Q: The target is a DinB family protein from Paenibacillus: MSFSPCHSIARQMDMVFVGNHWHASLRDLLMAVPPEEAIARPSQGGHTIYELLHHLMYSAEEVTHRLRGRAGQWDEARSWVENPVSLSDEEWSRTIQKYEDTRQTFRDAAVQLGDEALLECPPERQSKYEIVQQLIHHEAFHAGQIAYLRRLHGKEALL

The starting binder is an antibody Fv: VH: QVQLVQSGSEVKKPGASVTVSCKASGYNFKNLHMHWVRQAPGQGLEWIGWIVMGNSLKNYGQKFEDRVSMTRETSISTAYMELRSLRSDDTAVYYCLTTPLGGLEPLEYWGQGTLVTVSS VL: DIQMTQSPSTLSASVGDRVTITCRASQTIELYLAWYQQKPGKAPNILIYKLDNLQNGVPARFSGGGSGTEFTLTISGLQPDDFATYYCQQDSYRTYTFGQGTKVEIK

Structure prediction before any mutation:
């Protein structure tokens, strides 16, 4: 089978969320986190797992809009939600499911573009391929932060 | 090496409930992602649901949502699957199956199976 | 739940043949698709995980592939030990569903 950039993108997304040979999957990390850990703030400050997950969701939604031809309107403040005082099991499960749905929508949008549209590089703009690559790296980066936060909370590292 | 040991075979009447247990050893129980799967005689594999042993996350197959409950008792490293309102077409071998969370390579371990027979 | 449909349901083949089993998903799924082999009276054994990774001890004649909604298991140079029933299985969306199975029989 010949190489296809849009299918390569889909595989790379799967490697971060479902896993690869190098690190624990984001899915497994999230499944291991109970609600009280998700909202636990590190003693030194910084983001909670809950805040990071919502940030990832916002980022994926924004890039999906750009893939569909909408001009992106990134708002850093909106990418960070207020951390809740308490979080139920049901609320946390629904949040994880919403993120999974958001990723699926993004993955489908990338594949549906096809290779030509994905690789088109307008003057003075990044190609959609470059934007998607940046989102993949962003997800992997924050997956690493989530894994480390689990370690800080005294949990066994999944990687 | 995860070992999964299931409870013994059961014979039930239609309308009853059955609970199959699955005791795990050889791994940190709280990091197990436990699945339940069944296979009716001469038929294919059917996924029932999963439960994460270390928290309350679980999900059931659409076919079973109204009739199944999955629980665990961490102090004895045991997962449970209850199927209610049994019908004759629930006759099957029921398996627990685990894939440890965060593994770099999948390690899949199956219980020995529990035959549940539903007959009048 | 995502439905997984295998084809063919039964496949007759000879030792040495190249066989391909197809699995189609009802919607686009992520990378985590697995293939299992089951012999009569035995629990299934995993062959391939995460689309195209061979489980330890699985012969190199087995390979997996595909993307989107269409996935394949290929056996290059069928051996007597390969006459069994094969199942695909997905776990992309918090559900784990199996295809209905493909029985590979000796011709």

How does it sit?

A: The predictions cannot place it reliably. Every structure and outcome here is computed, and none is measured. Numbering runs sequentially along each chain. Binder residues are marked HC (heavy chain) or LC (light chain), and all others are the target's.

Q: Predict which way HC N55I, in CDR-H2, shifts affinity.

A: Upward; predicted affinity rises sharply. The Fv now settles into place, with HC Ile55 against Met31 and Trp92. That greasy patch probably suits a hydrocarbon better than asparagine's polar amide. This becomes the working design.

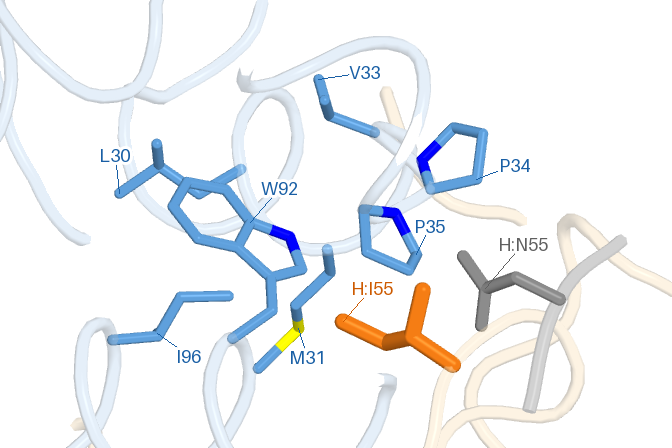
HC N55I near target Met31 and Trp92, with the old side chain gray, the new one orange and target residues blue. These views use one predicted model apiece and draw its polar contacts as dashes; some don't hold up in repeat predictions, and the text doesn't count them.

Q: Does the HC L101V variant, in CDR-H3, gain or lose affinity?

A: It loses a great deal of predicted affinity. HC Leu101 rests on Asp28, Met31 and Ala32, whereas with valine the whole pose becomes uncertain. The shorter side chain may not span this helical surface. Leucine stays.

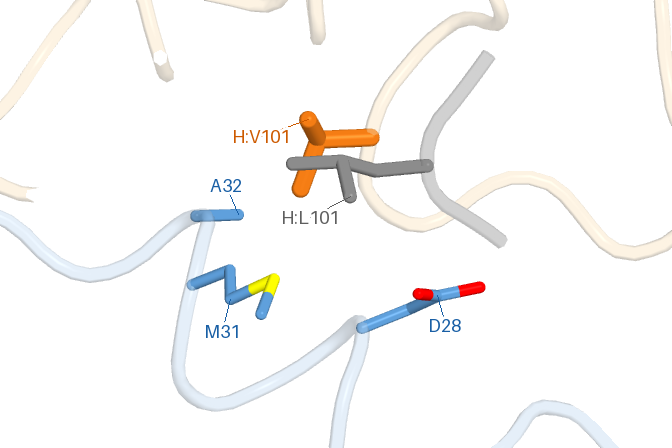
HC L101V with target Asp28, Met31 and Ala32.

Q: How does LC I29Q, in CDR-L1, compare with the working design?

A: It probably outperforms it, and is carried forward. Isoleucine makes no lasting contact, and glutamine only grazes Arg107. The LC Leu31 backbone gains a hydrogen bond to Asp14, while the contacts of HC Ile55 with Trp92, LC Tyr32 with Gly19 and LC Tyr49 with His21 disappear. The benefit may be indirect, through a resettled loop.

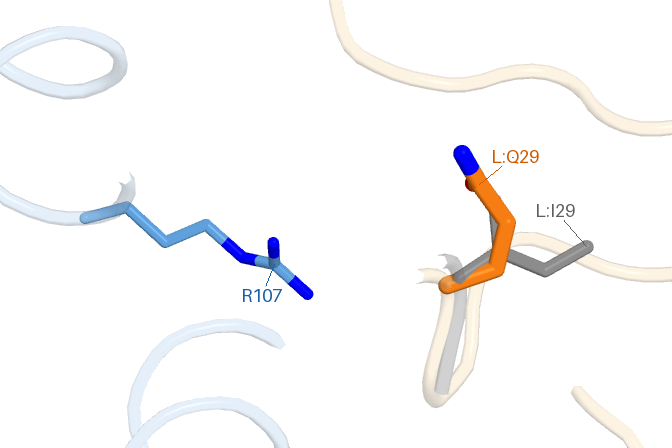
LC I29Q with target Arg107.

Q: Which way does HC S56F, in CDR-H2, move affinity?

A: Neither way; affinity is likely about unchanged. Both residues touch Asp89 and hydrogen-bond to Ser93 through their backbone. Phenylalanine gives up a backbone bond to Asp89, while HC Leu104 picks up Leu159. The ring finds no new partner, so serine stays.

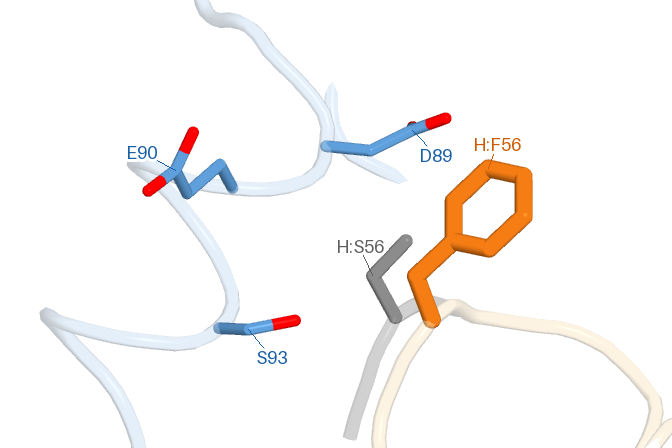
HC S56F with target Asp89, Glu90 and Ser93.

Q: Is HC H33L, in CDR-H1, a gain or a loss?

A: Neither; predicted affinity holds about level. Histidine touches Met31 and leucine does not. The bond from LC Leu31 to Asp14 also goes, but HC Ile55 regains Trp92 and LC Tyr49 regains His21. These shifts may cancel, and histidine is kept.

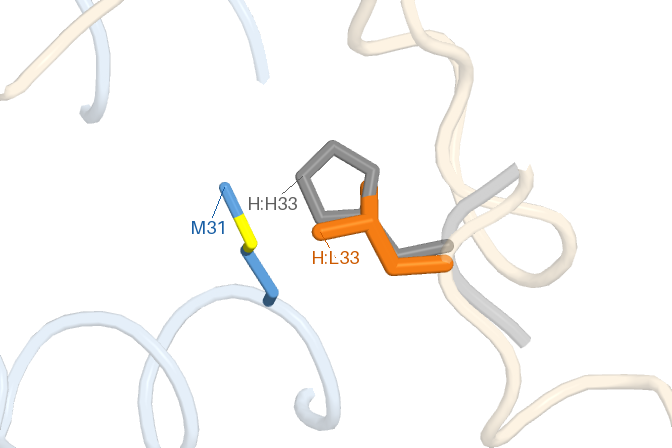
HC H33L with target Met31.

Q: Evaluate LC T28D, in CDR-L1.

A: It probably falls far below the working design. Threonine lies against Val111, while aspartate leaves it and just brushes His7. LC Glu30 and LC Leu31 stop packing against Arg11, and new contacts elsewhere, including LC Glu30 with Arg107, do not compensate. A charge seems poorly suited beside nonpolar Val111, so the change is dropped.

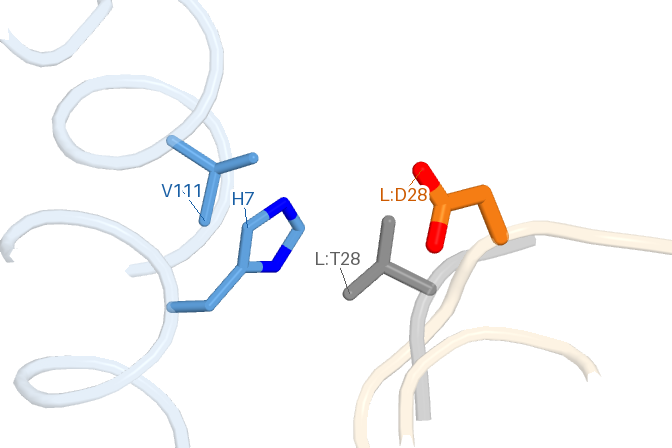
LC T28D with target His7 and Val111.

Q: Predict the effect of LC N53S, in CDR-L2.

A: Affinity likely stays about the same. Asparagine both hydrogen-bonds to His21 and nestles against it, while serine keeps only the bond. A small polar group appears sufficient, but with no gain, asparagine remains.

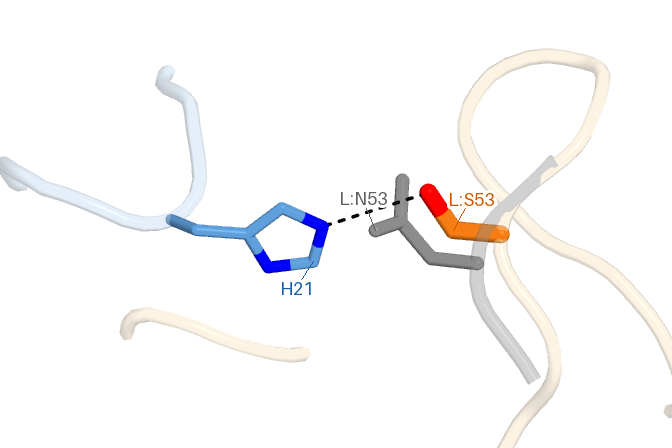
LC N53S with target His21.

Q: Does HC L101V gain or lose affinity now that LC Gln29 is present?

A: It again loses heavily in the predictions. This time the pose is defined: valine keeps Asp28 and Ala32 but misses Met31, as does HC His33. LC Arg94 gains a bond to the Gln97 backbone, without rescuing the variant. Leucine's extra reach seems to matter, and it stays.

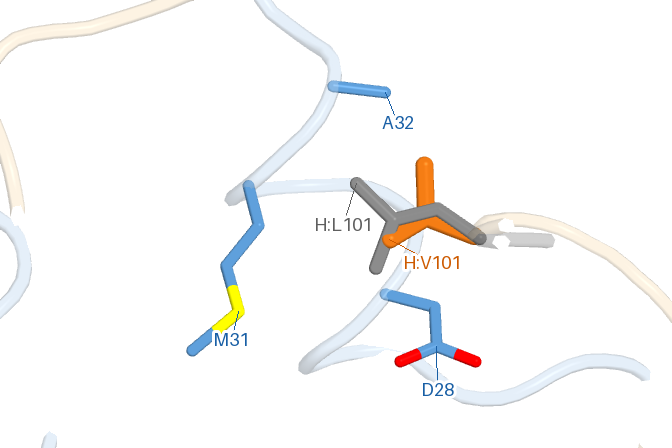
HC L101V with target Asp28, Met31 and Ala32.

Q: How does HC L104A, in CDR-H3, measure up?

A: It probably matches the working design. Leucine's contacts with His23 and Ala24 vanish, as do those of HC Trp50 with Met31 and LC Asn53's packing with His21, while HC Ile55 recovers Trp92. Bulk against this target loop looks dispensable, though the change is not adopted.

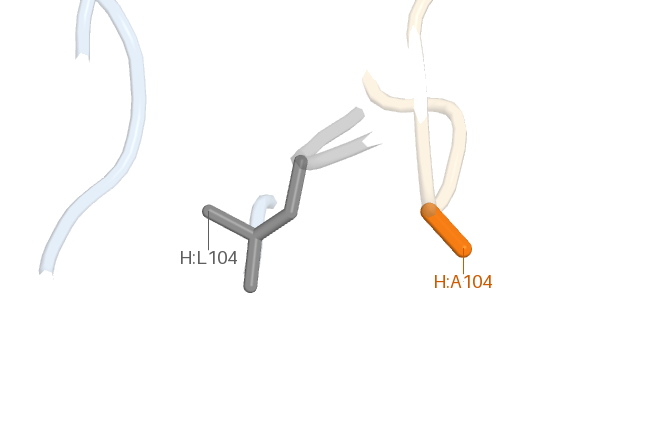
HC L104A, with the old binder laid onto the new pose and no target residue close enough to draw.

Q: Which way does HC W50I, in CDR-H2, shift affinity?

A: Downward; affinity likely drops steeply. Tryptophan touches Met31, and with isoleucine the Fv has no dependable placement. The previous variant loses that contact harmlessly, so the large ring may matter more for supporting the binder's loops. It is retained.

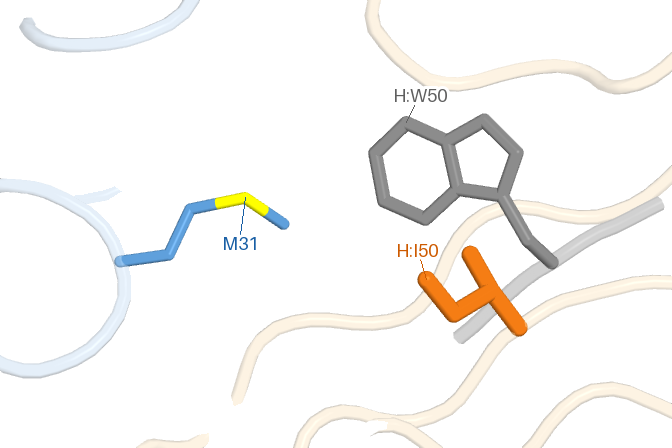
HC W50I with target Met31.

Q: Tell me whether LC L31S, in CDR-L1, gains or loses affinity.

A: It loses predicted affinity. Leucine lies across Arg11, Asp14 and Met15, with a backbone bond to Asp14. Serine merely skims Asp14, although LC Tyr32 gains contacts with Gly19. Serine is probably too small and polar to cover this helix face, so leucine stays.

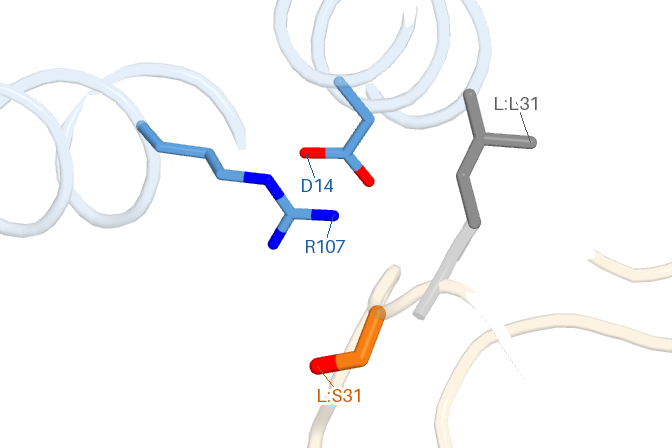
LC L31S with target Asp14 and Arg107, the old binder laid onto the new pose.

Q: Evaluate LC L51Q, in CDR-L2.

A: It probably underperforms the working design, and is set aside. Leucine has only a glancing contact with Arg11, and glutamine has no stable partner. LC Tyr93 gains Val18, but LC Glu30 loses Ala10, LC Leu31 loses Arg11 and HC His33 loses Met31. Leucine may help by bracing CDR-L1.

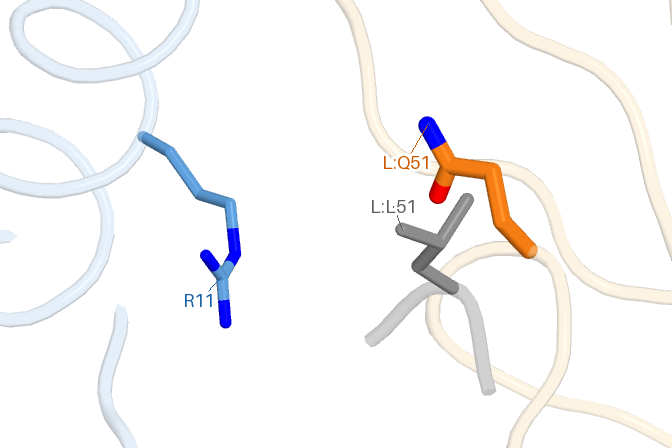
LC L51Q with target Arg11.

Q: Predict what LC R94D, in CDR-L3, does to affinity.

A: Affinity likely plunges. Arginine lies along Gln97 and Glu100 and forms salt bridges with Glu100 and Asp101. With aspartate the pose becomes unreliable, plausibly because this acidic patch repels it. Arginine stays.

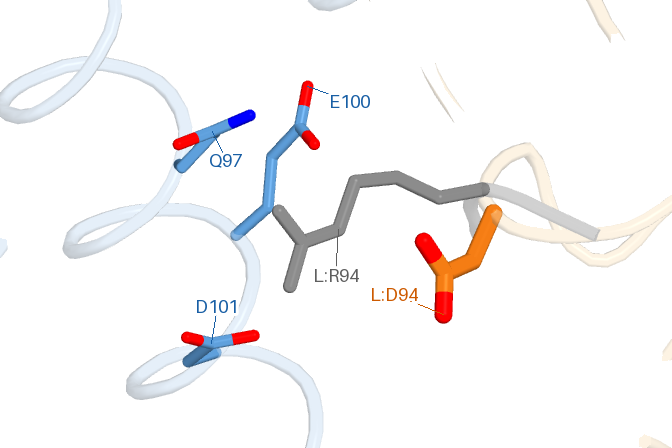
LC R94D with target Gln97, Glu100 and Asp101, the variant laid onto the earlier design's pose.

Q: Does LC T28V, in CDR-L1, gain or lose affinity?

A: It gains predicted affinity and is kept. Valine retains threonine's contact with Val111 and adds His7. The backbones of LC Val28 and LC Gln29 now both hydrogen-bond to Arg107, while HC Trp50 leaves Met31. Swapping a hydroxyl for a methyl probably suits this nonpolar spot, consistent with aspartate's poor showing.

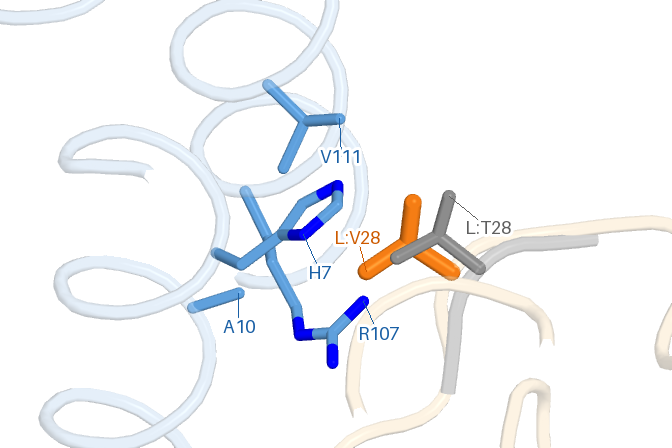
LC T28V with target His7, Ala10, Arg107 and Val111.

Q: Which design is best overall?

A: The one combining HC N55I, LC I29Q and LC T28V. It is predicted to bind far better than the start, with moderate confidence in its interface.

Its sequence is: VH: QVQLVQSGSEVKKPGASVTVSCKASGYNFKNLHMHWVRQAPGQGLEWIGWIVMGISLKNYGQKFEDRVSMTRETSISTAYMELRSLRSDDTAVYYCLTTPLGGLEPLEYWGQGTLVTVSS VL: DIQMTQSPSTLSASVGDRVTITCRASQVQELYLAWYQQKPGKAPNILIYKLDNLQNGVPARFSGGGSGTEFTLTISGLQPDDFATYYCQQDSYRTYTFGQGTKVEIK

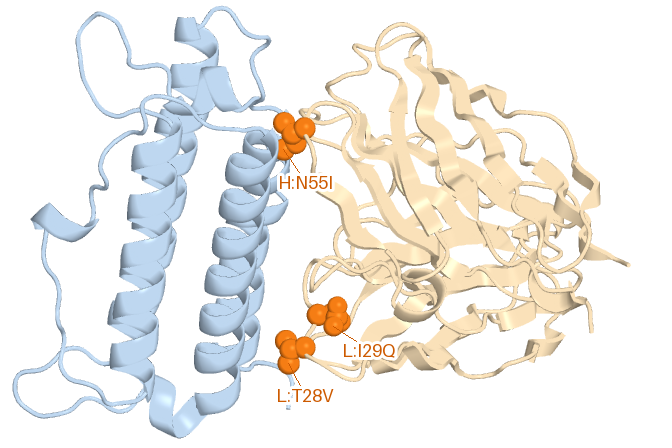
The whole final complex, with the target pale blue, the binder pale orange and side chains that differ from the start as orange spheres.

Q: What does this target want from a binder?

A: The predictions favor hydrophobic cover around Met31, from HC Ile55 and HC Leu101, with HC Trp50 retained. They favor nonpolar LC Val28 beside Val111, LC Leu31 across Arg11, Asp14 and Met15, and a positive LC Arg94 facing Glu100 and Asp101. LC Gln29 and LC Leu51 seem to help indirectly.

HC positions 33, 56 and 104 and LC position 53 tolerate the changes tried. The predictions argue against smaller side chains at HC 50 and 101, polar replacements at LC 31 and 51, and negative charge at LC 28 and 94.